Mutating a nanobody against a cyanobacterial response regulatory domain

The target is a response regulatory domain-containing protein from Cyanobacteriota.

Target sequence: MSKTVLIVDDEADALAIAVLALQMKTDWILLQASSGHQALEIILEQKPDLILLDMMMPDMDGRATLKKIREKYDSQALPVILVTAKVQPISQTGIDPNDVTTVFIKPFRPLELADQIRTVLGWSN

Starting nanobody, numbered sequentially along the chain: EVQLVESGGGVVQPGGSLRLSCAASGFTFRDIFMSWVRQAPGKGPEWVSWIAVPRGLTFYADSVKGRFTISRDNSKNTLYLQMNSLRPEDTALYYCATDSPDSSGFDSSSQGTLVTVSS

Modelled complex:
């Protein structure tokens, strides 16, 4: 059974690394967005099983993107994992902790990404 | 035992160049991501570049793209970072890292190599 994961990051090579690493370790369907706006367009067309959402993006950052997602889907309907370079408690970000599944801190190990997702979401495949 | 030893750091003026080396032992480059990571004084770690060993695909942080080049020499088990057009904000401790399916990732201890860019 194949999952659909949307990866959102304005940094092209960071996006490509995540996609490559997940391709090496999973049979998941990988959707890509280079901005918060593009992510929202994709979600309107096809609801993914998970969003990996980068926090720091120009124009529409991860916080703003998450807020728009939560206007339509609660966290049970559409899990979101935030990705950030900043090591800080989520309570200091202005983000409701109930709106995200967890936060991944950059730099992460690309080949561990699939297993970290499986562990956090309870996915077996 | 996996070991990573960085070298090639030093003090350079803005606009200068340095080439960093990472000599690896205790594993084979063939099946891993290798990367350069840097940590500026008082800051958290920041990825700089990755190389995906099977095909030699290279990836760069936007902050260094066009200025830095990652490469490897499998016969010497050595990873390189060519740094051109250096800026004061590139000042940091640079270290290499591995990500292998069969290893604990950043399981090797390393001291890194210090790069200082100042006039």
């Amino acid at each position: 059974m194949s999952k659909t994961v949307l990866i959102v990051d304005d940094e092209a090579d960071a996006l490509a690394i995540a996609v490559l690493a997940l391709q090496m370790k999973t049979d998941w369907i990988l959707l890509q967005a280079s901005s918060g706006h593009q992510a929202l367009e994709i979600i309107l067309e096809q609801k993914p099983d998970l969003i990996l959402l980068d926090m720091m993006m120009p124009d529409m950052d991860g916080r703003a993107t998450l807020k728009k997602i939560r206007e339509k889907y609660d966290s049970q309907a559409l899990p979101v994992i935030l990705v950030t370079a900043k090591v800080q408690p989520i309570s200091q970000t202005g983000i409701d902790p109930n709106d995200v599944t967890t936060v991944f801190i950059k730099p992460f190990r690309p080949l561990e990404l699939a297993d970290q997702i499986r562990t956090v979401l309870g996915w077996s495949n | 035992e996996v070991q990573l030893v960085e070298s090639g750091g030093g003090v350079v003026q803005p606009g200068g160049s340095l080439r960093l080396s990472c000599a690896a032992s205790g594993f084979t480059f063939r099946d891993i991501f290798m990367s350069w990571v840097r940590q500026a004084p008082g800051k958290g770690p920041e990825w700089v570049s990755w190389i995906a060993v099977p095909r030699g695909l290279t990836f760069y942080a936007d902050s260094v793209k066009g200025r830095f080049t990652i490469s490897r020499d499998n016969s010497k088990n050595t990873l390189y970072l060519q740094m051109n057009s250096l800026r004061p904000e590139d000042t940091a401790l640079y270290y290499c890292a591995t990500d292998s399916p069969d290893s604990s990732g950043f399981d090797s201890s390393s001291q890194g190599t210090l790069v200082t860019v100042s006039s």

All structures and binding effects here are computed rather than measured, so they may be mistaken.

The first variant is Phe59→Thr/Phe106→Asp. The binder's Phe59 lies against Asp13, Ala16 and Ile17 on a target helix, and its Phe106 rests on target Arg109 in a loop. As a result of these mutations, predicted affinity drops sharply. No reliable binding pose emerges. Aspartate might seem a natural partner for arginine, but any attraction apparently fails to make up for losing two aromatic rings.

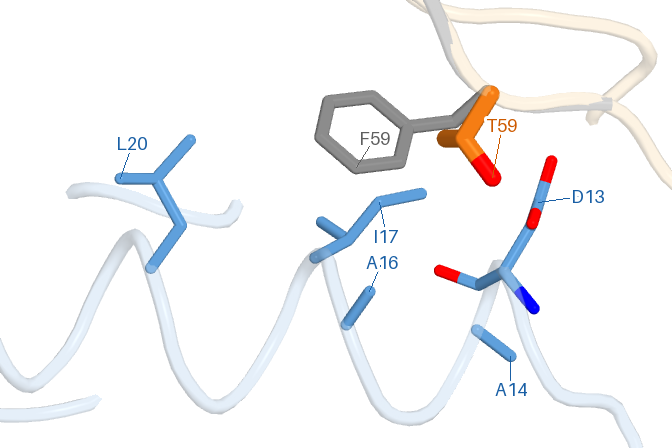
Phe59→Thr overlaid near target Asp13, Ala16 and Ile17, with the old side chain gray, the new one orange and target residues blue. The close-ups each come from a single predicted structure, whose polar contacts are dashed; some don't hold up in repeat predictions, and the text doesn't count them.

Phe59→Leu/Phe106→Leu replaces the same rings, on the target helix and target Arg109, with leucines. Bearing these, the binder is predicted to bind about as strongly as before, and the starting design remains the current lead. Leu106 still meets target Arg109, but the pose shifts and Leu59 moves to target Ala14. Binder Arg55 and Leu57 gain helix contacts while Pro45 and Trp47 lose their packing, so gains and losses may cancel.

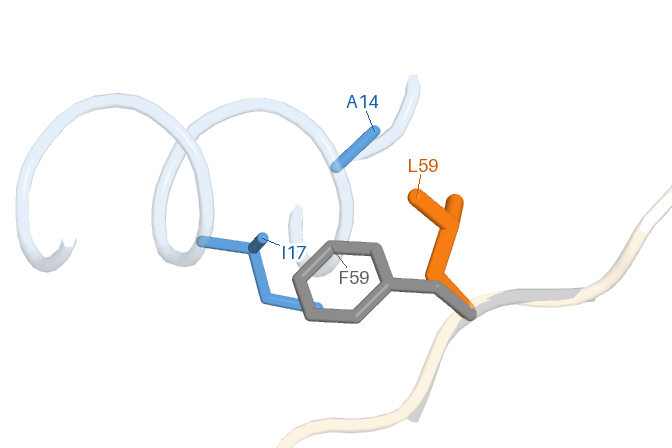
Phe59→Leu overlaid near target Ala14 and Ile17.

In Leu57→Phe/Pro101→Arg, the leucine has no consistent partner and the proline sits on target Leu111. One would expect this variant to bind far more weakly than the current lead. It cannot be placed reliably on the target. A long, charged arginine may suit that nonpolar spot poorly, though the bulkier Phe57 could also be responsible.

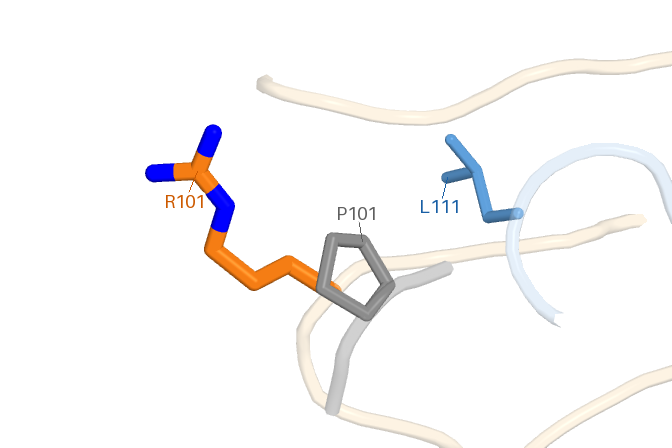
Pro101→Arg overlaid near target Leu111.

Ala52→Leu/Phe59→Lys changes an alanine that grazes target Leu20 and the ring covering target Asp13, Ala16 and Ile17. Computed affinity falls steeply as a result, and no dependable pose is found. Lysine could in principle pair with target Asp13, but probably covers the nonpolar residues less well, and Leu52 may add crowding.

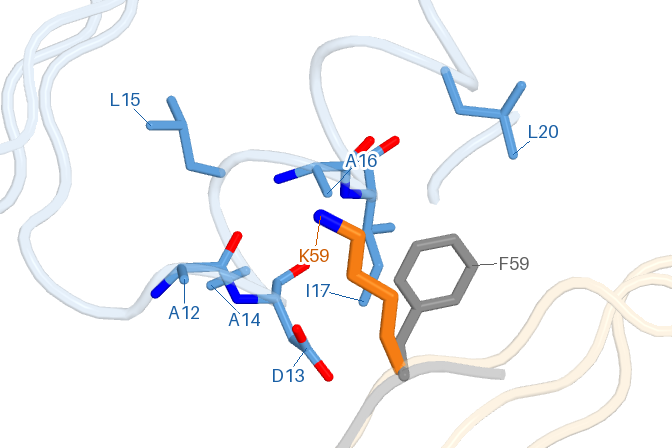
Phe59→Lys overlaid near target Asp13, Ala16, Ile17 and Leu20.

Leu57→Phe/Phe106→Glu alters the unengaged leucine and the ring on target Arg109. With these substitutions, the binder is modelled to bind much less strongly. Its placement is uncertain. Both acidic replacements at 106 now accompany large losses, hinting that packing against this arginine matters more than opposing its charge, although neither is tested alone.

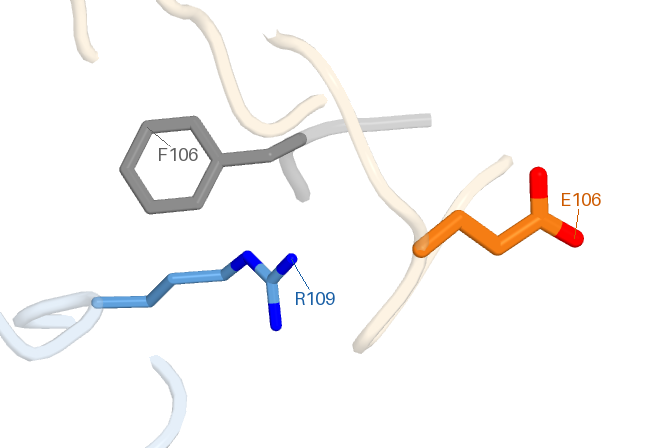
Phe106→Glu overlaid near target Arg109.

Next is Met34→Leu/Ala52→Thr. The methionine makes no steady contact, and the alanine only brushes target Leu20. One would expect this variant to bind more tightly, and it becomes the current lead. Leu34 likewise has no steady partner and Thr52 still only brushes target Leu20, so the contacts do not explain the gain.

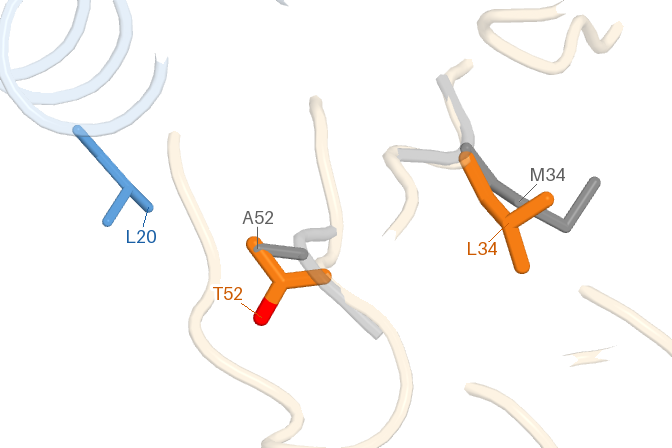
Ala52→Thr and Met34→Leu, shown with target Leu20.

Leu34→Met/Thr52→Ser reverts the noncontacting leucine and trims the threonine beside target Leu20. As a result, predicted affinity decreases greatly, with no trustworthy pose. This sequence differs from the well-placed starting design only by serine for alanine at 52, which implicates the serine. Perhaps the site accepts a hydroxyl only when a methyl group comes with it.

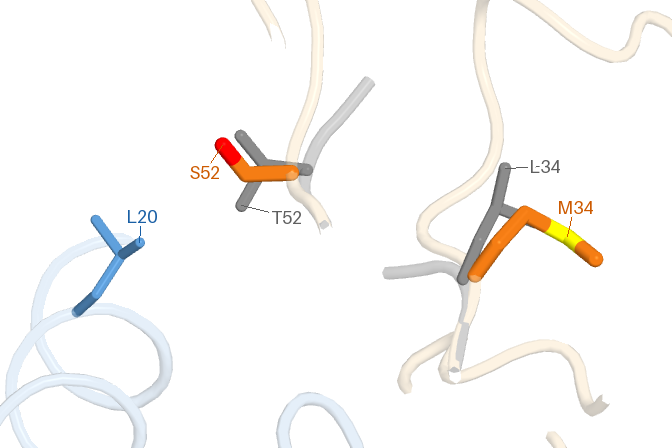
Thr52→Ser and Leu34→Met overlaid, shown with target Leu20.

In Trp50→Leu/Pro101→Ser, the tryptophan spans target Ile17 and Pro110, while the proline has no steady contact in the current lead. Bearing both mutations, the binder is predicted to bind far less strongly. No clear pose results. Lost tryptophan surface or a loop loosened by removing proline could each account for that.

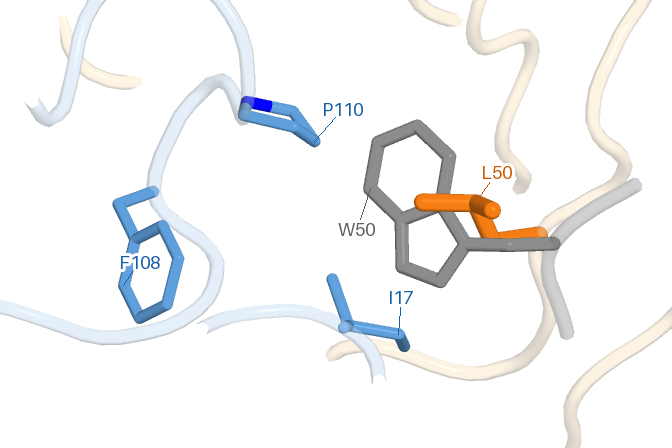
Trp50→Leu beside target Ile17, Phe108 and Pro110.

Arg30→Asp/Trp50→Leu replaces that same tryptophan along with an arginine that has no regular target partner. Compared with the current lead, this variant is expected to bind more tightly, and both mutations carry forward. Leu50 keeps target Ile17 but not Pro110, binder Trp47 loses target Ala14, and Asp30 makes no steady contact. None of that explains the gain. Leucine is evidently acceptable at 50 here, which casts suspicion on Ser101 in the previous variant, unless Asp30 is compensating.

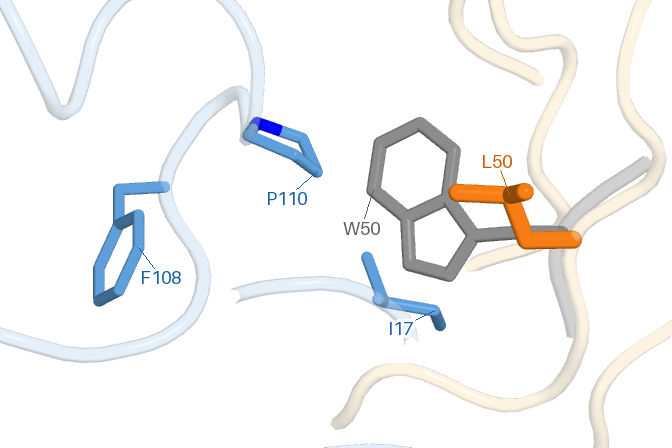
Trp50→Leu with target Ile17, Phe108 and Pro110.

Phe29→Ser/Ser100→Leu changes two residues without steady target contacts. As a result of the pair, modelled affinity increases, making this the current lead. Ser29 remains unengaged, Leu100 lightly touches target Leu111, and binder Thr98 gains a backbone hydrogen bond to target Arg109. The binder's loop may be settling more favorably, but neither mutation can be credited separately.

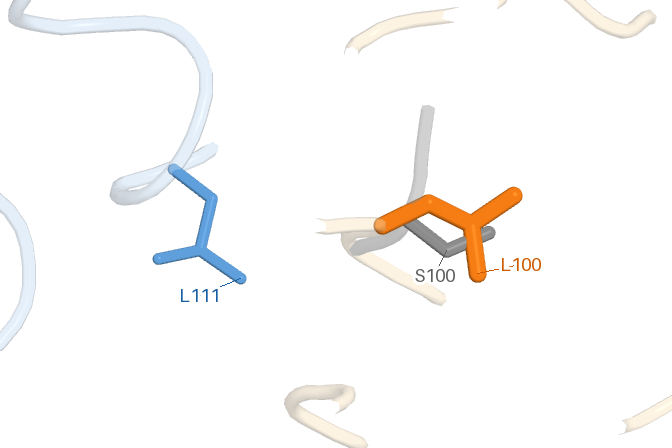
Ser100→Leu beside target Leu111.

Then comes Phe59→Tyr/Asp99→Thr. The phenylalanine now covers target Leu20 as well as Asp13, Ala16 and Ile17. The aspartate nestles against target Arg109, Pro110 and Leu111 and hydrogen-bonds to that leucine's backbone. Carrying these mutations, the binder is predicted to bind much more weakly, and it has no convincing pose. A carboxylate suits the exposed backbone NH groups at the start of a helix, a role threonine may fill poorly, though Tyr59 could contribute too.

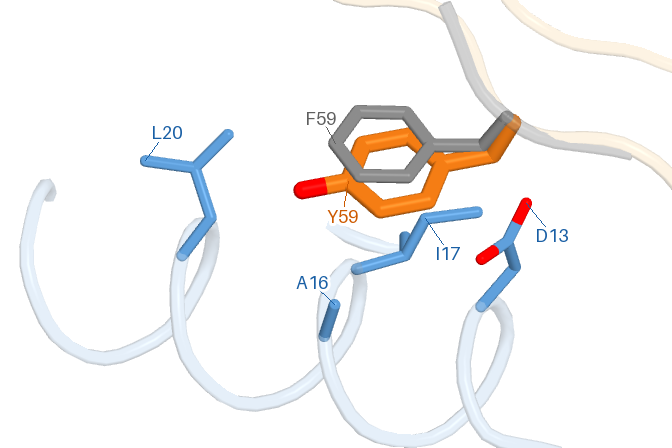
Phe59→Tyr overlaid near target Asp13, Ala16, Ile17 and Leu20.

In Arg55→Phe/Pro101→Ile, the arginine skims target Leu20, while the proline now rests on target Leu111 and makes a backbone hydrogen bond to target Lys25. One would expect weaker binding than with the current lead. Ile101 keeps the hydrogen bond but trades target Leu111 for Met24, binder Asp31 loses its contact with that methionine, and Phe55 finds no steady partner. The added hydrophobic bulk seems to rearrange contacts without extending them.

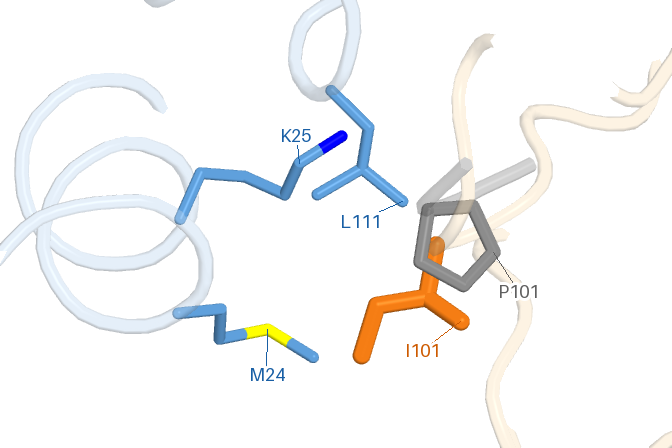
Pro101→Ile beside target Met24, Lys25 and Leu111.

Phe59→Tyr/Leu100→Lys alters the ring on the target helix and the leucine grazing target Leu111. Computed affinity decreases sharply as a result. Lys100 still grazes the same residue, but the pose shifts, with Tyr59 on target Ala14 and Ile17. New contacts appear, including a salt bridge from binder Lys65 to target Glu11, while binder Asp31 and Phe33 both leave target Met24. Both Tyr59 variants fare badly, suggesting that the hydroxyl fits poorly, though each carries another mutation.

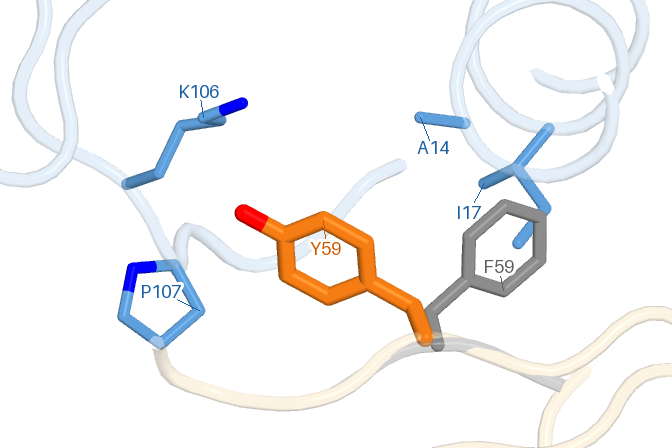
Phe59→Tyr overlaid near target Ala14, Ile17, Lys106 and Pro107.

Thr58→Ala/Phe59→Ile changes a threonine just within reach of target Asp13 and the neighboring helix-covering ring. Bearing this pair, the binder is modelled to bind far less strongly. The pose moves again: Ile59 meets target Asp13, Ala14 and Ile17, but not Ala16 or Leu20. Binder Ala58 gains a backbone hydrogen bond to target Asp13 as Tyr60 loses its own, and binder Trp47 moves from target Ile17 to Pro107. Isoleucine probably cannot reproduce the ring's broad, flat coverage, although Ala58 may share the blame.

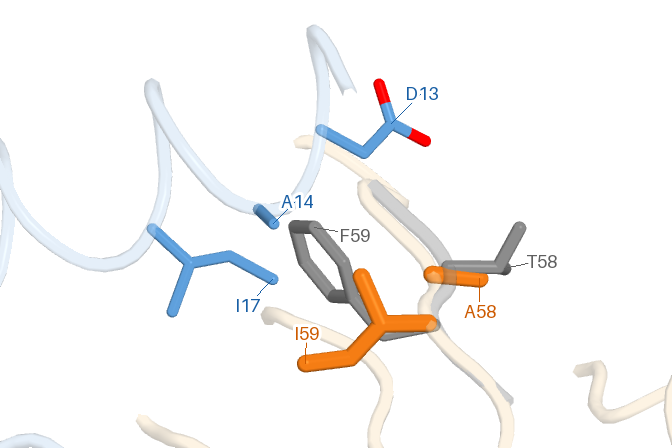
Phe59→Ile and Thr58→Ala overlaid near target Asp13, Ala14 and Ile17.

Leu50→Thr/Asp99→Tyr replaces the leucine on target Ile17 and the aspartate bonded to the backbone of target Leu111. One would expect this variant to bind far more weakly than the current lead. Its position on the target is unresolved. Tyrosine may be too large for the aspartate's niche, and threonine offers the target isoleucine less nonpolar surface.

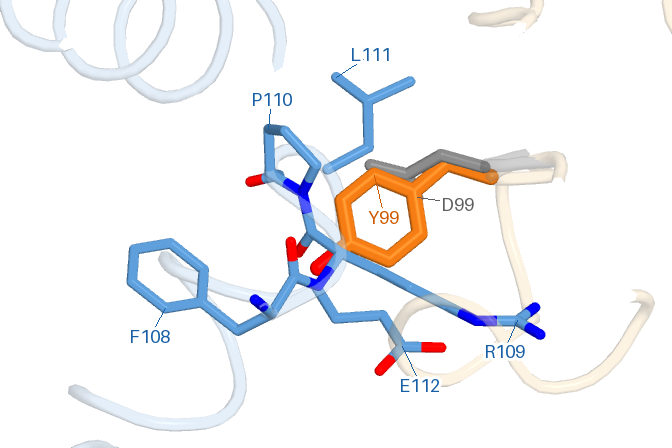
Asp99→Tyr overlaid near target Arg109, Pro110 and Leu111.

The best design overall is therefore Phe29→Ser/Arg30→Asp/Met34→Leu/Trp50→Leu/Ala52→Thr/Ser100→Leu. It is predicted to bind far better than the starting nanobody, with a confidently modelled interface.

Final sequence: EVQLVESGGGVVQPGGSLRLSCAASGFTSDDIFLSWVRQAPGKGPEWVSLITVPRGLTFYADSVKGRFTISRDNSKNTLYLQMNSLRPEDTALYYCATDLPDSSGFDSSSQGTLVTVSS

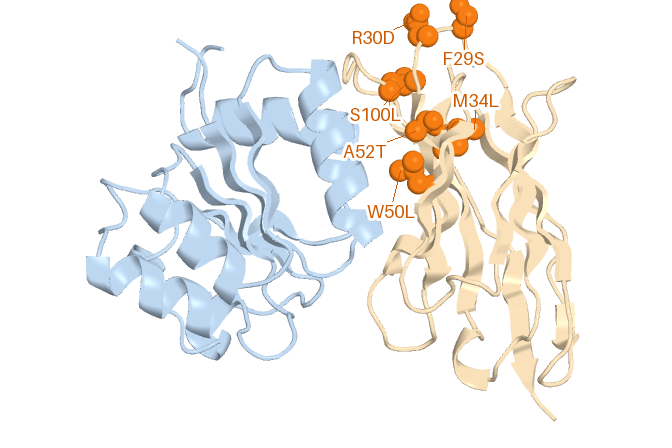
The final complex, with the target pale blue, the binder pale orange and side chains that differ from the start as orange spheres.

The predictions favor a binder that covers this target's nonpolar helix surfaces with well-fitting hydrophobic side chains. Binder Phe59 spans target Asp13, Ala16, Ile17 and Leu20, and binder Phe33 bridges target Leu20, Ala21, Met24, Pro110 and Leu111. The binder's Trp47 and Leu50 meet target Ile17, its Pro45 meets target Pro107, and its Asp31 lies against target Met24.

Around that patch, they favor a small acidic residue at binder 99 for the backbone of target Leu111, proline at 101, and lysine at 65 for a salt bridge with target Asp13. Backbone hydrogen bonds link binder Tyr60, Asp62, Thr98 and Pro101 to target Asp13, Glu11, Arg109 and Lys25, respectively.

With the caveat that the mutations come in pairs, the predictions argue against replacing Asp99 or Pro101, against serine at 52 and against acids at 106. They also favor keeping Phe59, where only the leucine variant breaks even. The predicted gains all preserve these anchors and come mostly from positions with little or no direct target contact.